Tuning a minibinder against a putative TetR-family regulator

We start with a minibinder of 63 residues that has no dependable way of sitting on its target, a putative TetR-family transcriptional regulator from Actinomycetes. All structures here are computed, and every effect on binding is a prediction drawn from how a model rates the interface, not a measurement.

The target, possibly one domain of the protein: MGRWTPNARGRLETAALELYDEHGYDQVTVTQIAECAGLTERTYFRHFADKREVLFGGSQLLHDHLVQRVTDAPPSAAPWAAVTAALSTAGDVFPADRESSRQRQRVITAHPGLLERELIKLASLSEALADALQRRGVPARTARLTADTAIAVFKAAFARWLETPEQPDFATLVREASEEQRAVVGG

The starting design: MKLSRYSPAEQVLVLYAIFGEPEDTEDAVRFGMKKGMSGAEARAFLARARREYPRRPPDRYNF

Co-folded model of the target and the binder:
């Protein structure tokens, strides 16, 4: 177990987030990010395809986590039950420090190109959840609607999770958002 | 954390404190010295940074 560039991704992500938040996304170069992390531009591009992607390094982890949880849901679970149980576990892959997530959200919402990237990532997640539901035998139209509704619940829960450090765990926020969504539809 | 409160050399040492292993200490010190710190300054700063910032698990990232 030889030592390699220890946690280069974590150093690059932290450096990028701090620099973007302090100076603005457009004012920061990949070279500056790498130098702040004590690394090279070449090392940066080994981990991230471009300047944006350092803010989305956990997207694939979240995607794979939720898809696996839907796939592994009990065979008898109704589609909504399967997807909300999966969403309730999303907090398992979040950073422990909510402040870094707040900082990230601040950077993304201040720049239209980054916000567009985030929205595309959420749409891709919805498609992946719909595909997982279809593999469980859910008809295509139902799977699509269930997944799209799940993303709406996720966004509501995540927005609350970011509001204060005293917010409940993510599973609680998902349950509450799901109950609120049901009231909106039924009411 | 606000990295802007630190010099460029100190910024790298803070990130070493959070993500590096104890075995990396001499590499971190050499980096600080390359950027103009004395060895004593770099060691003292790294020790303070390690007390101030918890180490982070490498598998918990923003999405």
């Amino acid at each position: 177990m030889g030592r390699w560039t220890p946690n280069a991704r974590g150093r690059l992500e932290t450096a990028a987030l701090e620099l973007y938040d302090e100076h603005g996304y457009d004012q920061v170069t990949v070279t500056q990010i790498a130098e702040c992390a004590g690394l090279t531009e070449r090392t940066y591009f080994r981990h991230f395809a471009d300047k944006r992607e350092v803010l989305f390094g956990g997207s694939q982890l979240l995607h794979d986590h939720l898809v696996q949880r839907v796939t592994d849901a009990p065979p008898s679970a109704a589609p909504w039950a399967a997807v909300t149980a999966a969403l309730s576990t999303a907090g398992d892959v979040f950073p422990a420090d909510r402040e870094s997530s707040r900082q990230r959200q601040r950077v993304i919402t201040a720049h239209p190109g980054l916000l567009e990237r985030e929205l595309i990532k959420l749409a891709s997640l919805s498609e992946a959840l719909a595909d997982a539901l279809q593999r469980r035998g859910v008809p295509a139209r139902t799977a699509r609607l269930t997944a799209d509704t799940a993303i709406a619940v996720f966004k509501a829960a995540f927005a609350r999770w970011l509001e204060t450090p005293e917010q409940p765990d993510f599973a609680t926020l998902v349950r509450e958002a799901s109950e609120e969504q049901r009231a909106v539809v039924g009411g | 954390m606000k990295l802007s409160r630190y010099s460029p050399a100190e910024q790298v040492l803070v990130l070493y404190a959070i993500f590096g292993e104890p075995e990396d200490t001499e590499d971190a010190v050499r980096f600080g010295m390359k950027k103009g710190m004395s060895g004593a300054e770099a060691r003292a700063f790294l020790a303070r940074a390690r007390r101030e910032y918890p180490r982070r698990p490498p598998d918990r990232y923003n999405f």

Each trial makes one substitution in the parent sequence, meaning the best design so far, and is judged against it.

We begin with glutamine in place of Phe31, in the binder's second helix. With the starting pose unsettled, we cannot say what the phenylalanine touches. The substitution is predicted to be helpful, and it enters the parent sequence. The binder now has a pose, in which Gln31 just grazes the target's Gly38. So faint a contact does not explain the gain, though a polar side chain may suit a partly exposed site better than an aromatic ring.

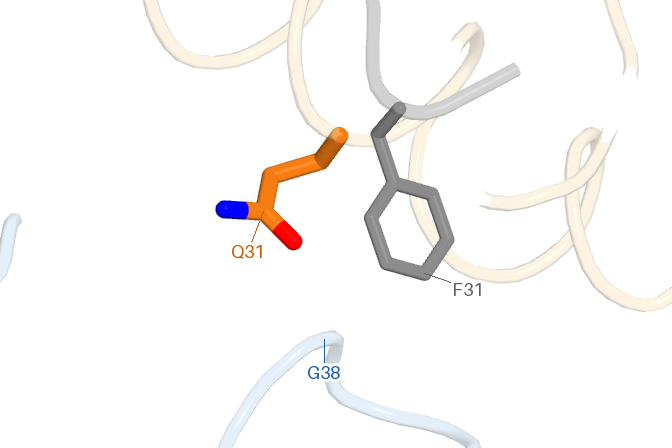
Glutamine in place of Phe31 near the target's Gly38, with the old side chain gray, the new one orange and target residues blue. Here and below, any dashes link polar atoms that lie close in one sampled model; the text counts only contacts that most of the models share.

Next comes alanine in place of Leu15, in the first helix, where the leucine rests against the target's Arg11, Thr14, Cys36 and Ala37. This is predicted to be very harmful, and leucine stays. The model can no longer place the binder reliably. Leucine bridges two stretches of target helix, and alanine's lone methyl group is probably too short to fill the space between them.

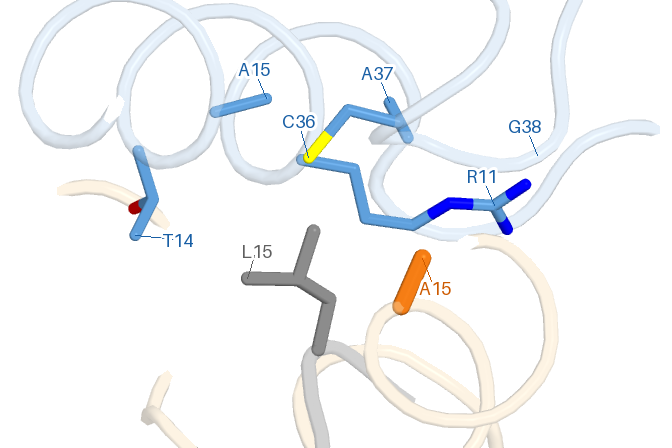
Alanine in place of Leu15, with the target's Arg11, Thr14, Ala15, Cys36, Ala37 and Gly38.

One helical turn along, we try histidine in place of Phe19. The phenylalanine lies against the target's Asn7, Gly10, Arg11 and Thr14, and its backbone hydrogen-bonds to Asn7. The prediction is that this is very helpful, so His19 joins the parent sequence. Histidine keeps those contacts and adds hydrogen bonds to Asn7, Thr14 and the backbone of Gly10. The likely lesson is that a flat ring fits here, and one with nitrogens can also satisfy the polar groups around it. Elsewhere, the binder's Lys35 gains a hydrogen bond to the backbone of target Glu35, its Phe63 meets target Gly58, and its Val12 leaves target Gly38.

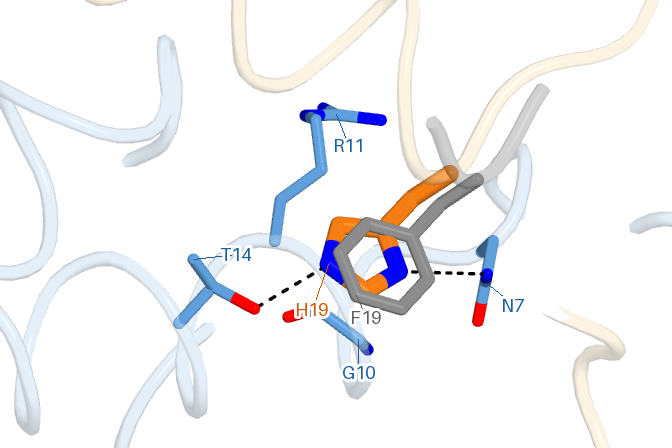
Histidine in place of Phe19, with the target's Asn7, Gly10, Arg11 and Thr14.

Now take alanine in place of Glu23, a second-helix residue with no lasting contact with the target. It is predicted to be harmless but no improvement, and we keep the parent sequence. Alanine makes no steady contact either, so the interface presumably has little use for this side chain.

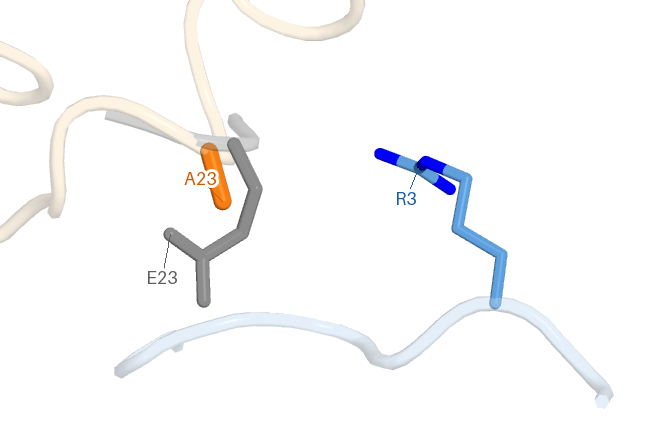
Alanine in place of Glu23, with the target's Arg3.

In the binder's C-terminal loop, we put valine in place of Tyr61, whose ring leans on the target's Arg9 and Glu13. This one is predicted to be helpful and is carried forward. Val61 has different partners: it nestles against the target's Gly58 and Leu61 and makes a backbone-to-backbone hydrogen bond with Val93. Next door, the binder's Asn62 picks up contact with target Ser101. A compact, branched side chain seems to let the tail lie closer along this more hydrophobic patch.

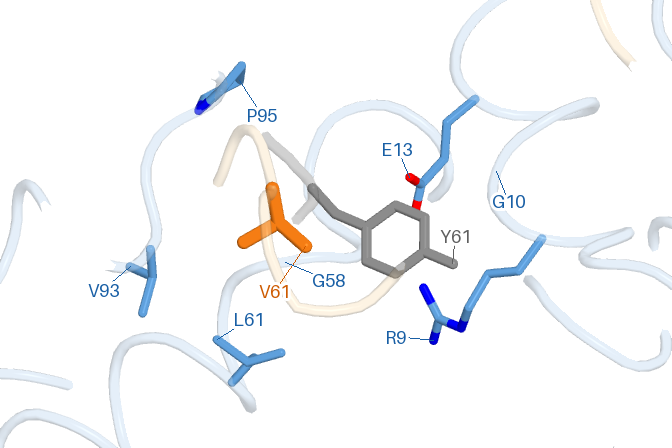
Valine in place of Tyr61, with the target's Arg9, Gly10, Glu13, Gly58, Leu61, Val93 and Pro95.

In the same loop comes asparagine in place of Asp59, which only brushes the target's Leu61, Asp92 and Val93. The change is predicted to be harmless, with no gain, so aspartate remains. Asparagine still skims Leu61 and Val93. It has much the same shape without the charge, which suggests that the charge matters little.

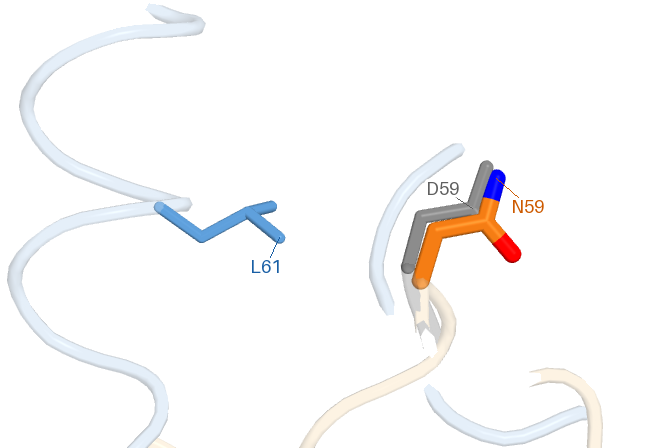
Asparagine in place of Asp59, with the target's Leu61.

Back in the second helix, we have arginine in place of Lys35, the residue that hydrogen-bonds to the backbone of the target's Glu35. The predicted effect is neutral, and lysine stays. Arginine makes the same bond, so either long, basic donor appears to serve.

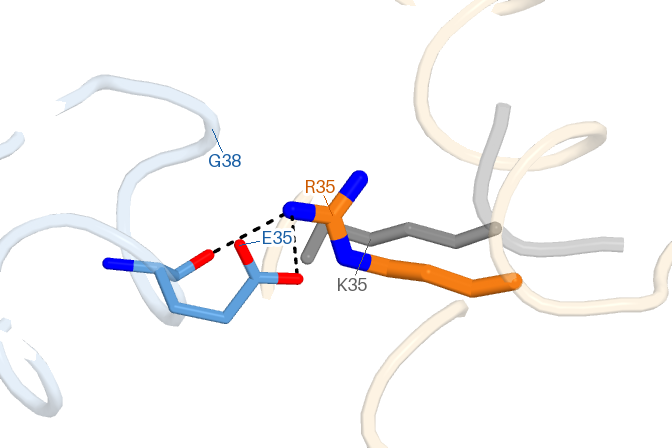
Arginine in place of Lys35, with the target's Glu35 and Gly38.

What about alanine in place of Asp24? This second-helix aspartate forms a salt bridge with the target's Arg3 and sits against Pro6. The substitution is predicted to be harmless, though not worth adopting. Alanine keeps the proline contact and loses the salt bridge, while the binder's Ser4 gains a hydrogen bond to target Glu22. The bridge may be worth little, as is common for exposed charge pairs, or the new bond may offset its loss.

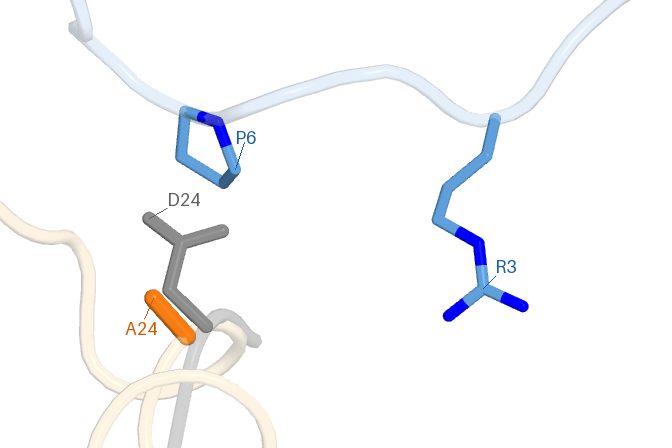
Alanine in place of Asp24, with the target's Arg3 and Pro6.

At the N-terminus we try valine in place of Met1, which lies against the target's Glu18. Predicted binding is essentially unchanged, and the parent sequence stands. Valine reaches the same glutamate, so methionine's length seems unnecessary.

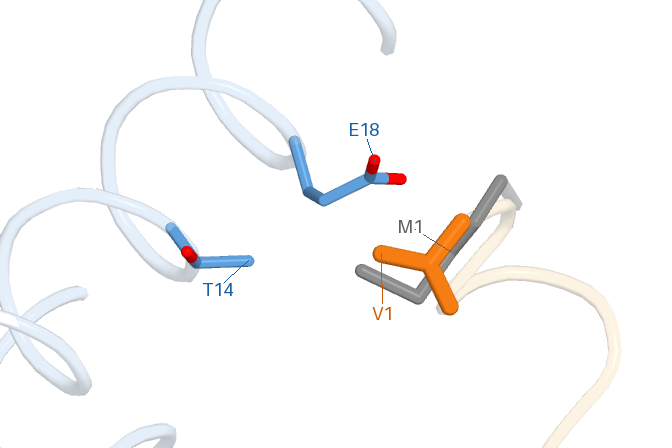
Valine in place of Met1, with the target's Thr14 and Glu18.

We return to the tail with isoleucine in place of Asp59, again starting from light contact with the target's Leu61, Asp92 and Val93. This is predicted to be harmful and is dropped. The pose shifts, leaving isoleucine at the fringe of target Glu13 and Pro95. The binder's Arg60 loses its contact with target Asp92 and its hydrogen bonds to the backbone of Asp92 and Phe94, although the Ser4 bond to Glu22 appears. Since asparagine is tolerated, lost charge is an unlikely cause. More probably, a branched, hydrophobic residue disturbs the loop shape that positions Arg60.

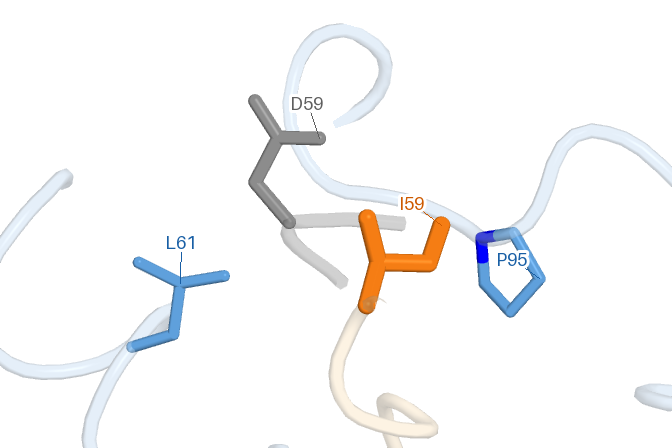
Isoleucine in place of Asp59, with the target's Leu61 and Pro95.

Then we put threonine in place of Lys2, an N-terminal loop residue at the very edge of the target's Glu18 and Glu22. The model calls this harmless but no better, and we keep lysine. Threonine grazes only Glu18, and Ser4 again bonds to Glu22. Despite the nearby acids, a positive charge here seems dispensable.

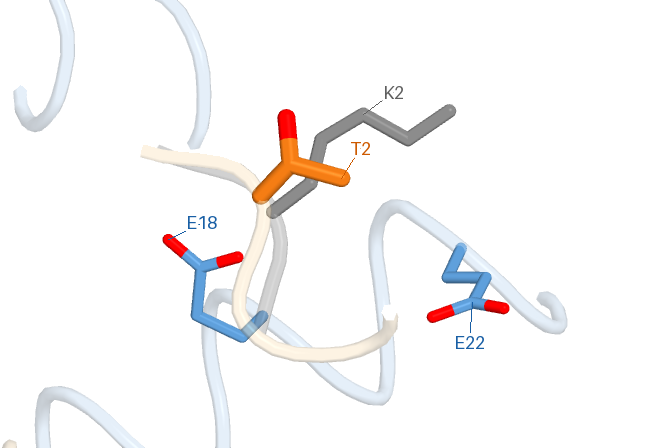
Threonine in place of Lys2, with the target's Glu18 and Glu22.

A little further along is threonine in place of Ser7, a loop residue that makes no regular contact with the target. No real change is predicted, so serine stays. Threonine also stays clear of the target, and its extra methyl group presumably has nothing to meet.

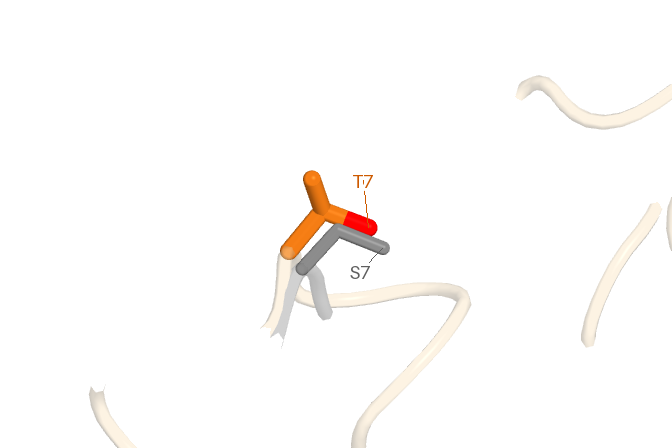
Threonine in place of Ser7, with no target residue close enough to be drawn.

In the first helix, consider tryptophan in place of Leu15, which by now touches the target's Arg11, Thr14, Ala15, Cys36 and Ala37. The predicted effect is very harmful, and leucine is retained. The variant has no trustworthy pose, probably because the large, rigid indole cannot fit. Together with the alanine result, this points to a site with a narrow size preference.

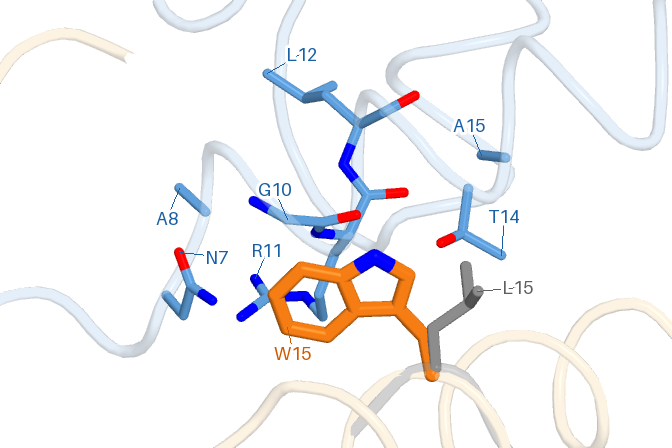
Tryptophan in place of Leu15, with the variant laid onto the earlier design's pose beside the target's Asn7, Ala8, Gly10, Arg11, Leu12, Thr14 and Ala15.

We revisit the N-terminus with alanine in place of Met1, the neighbor of the target's Glu18. This is predicted to be harmless, without benefit, and methionine remains. Alanine scarcely reaches the glutamate, so that contact probably contributes little.

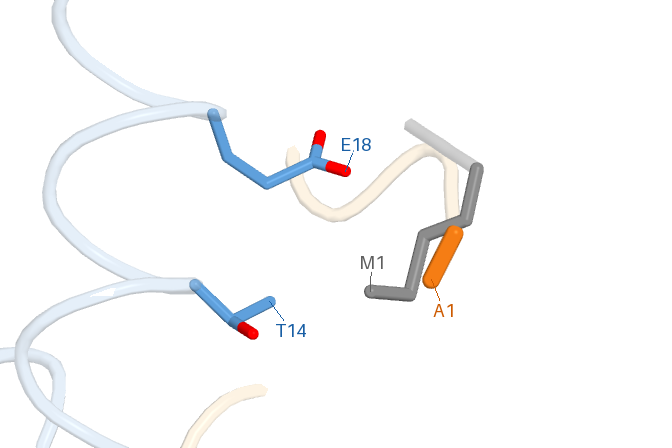
Alanine in place of Met1, with the target's Thr14 and Glu18.

Now we try phenylalanine in place of Tyr16, a first-helix residue that both lies against the target's Arg11 and hydrogen-bonds to it. The prediction is neutral, and we keep tyrosine. Phenylalanine loses the hydrogen bond but preserves the ring contact, and the Ser4 bond to Glu22 turns up once more. The hydroxyl looks optional, though the ring's own worth is untested.

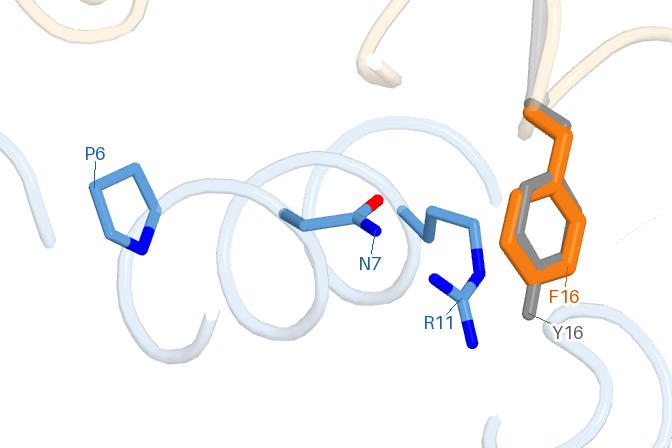
Phenylalanine in place of Tyr16, with the target's Pro6, Asn7 and Arg11.

The best design overall carries Gln31, His19 and Val61. The model is confident of its interface and predicts far better binding than for the starting design.

Its sequence: MKLSRYSPAEQVLVLYAIHGEPEDTEDAVRQGMKKGMSGAEARAFLARARREYPRRPPDRVNF

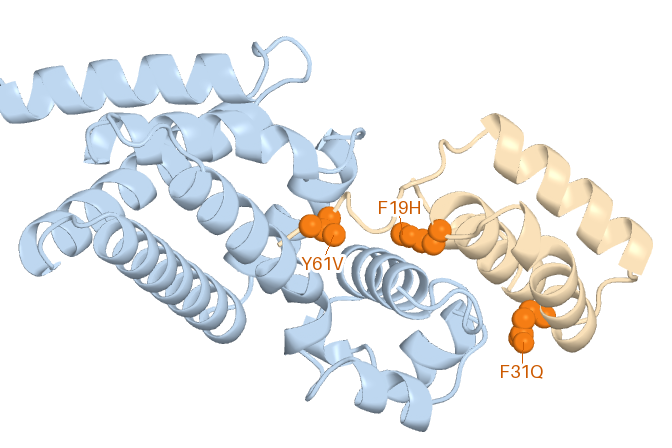
The whole final complex, with the target pale blue, the binder pale orange and the side chains that differ from the start as orange spheres.

So what does this target want? The predictions favor a first helix anchored by a medium-sized aliphatic side chain at position 15, where leucine spans the target's Arg11, Thr14, Ala15, Cys36 and Ala37. At position 19 they favor a ring that can hydrogen-bond, with histidine engaging the target's Asn7, Gly10 and Thr14. Either tyrosine or phenylalanine serves at 16, and glutamine is preferred to phenylalanine at 31.

The second foothold is the binder's tail. There the predictions favor compact, hydrophobic valine at 61 and a small polar residue at 59, with Arg60 bonded to the target's backbone. In the final model, the binder's Asn62 also hydrogen-bonds to target Gly58, Ser100 and Ser101, and its Phe63 settles among target Leu62, Phe94, Phe154 and Phe158, though neither position is tested. Binder positions 1, 2, 7, 23, 24 and 35 tolerate the substitutions tried. What the predictions warn against is a much smaller or much larger side chain at 15, and a branched hydrophobic one at 59.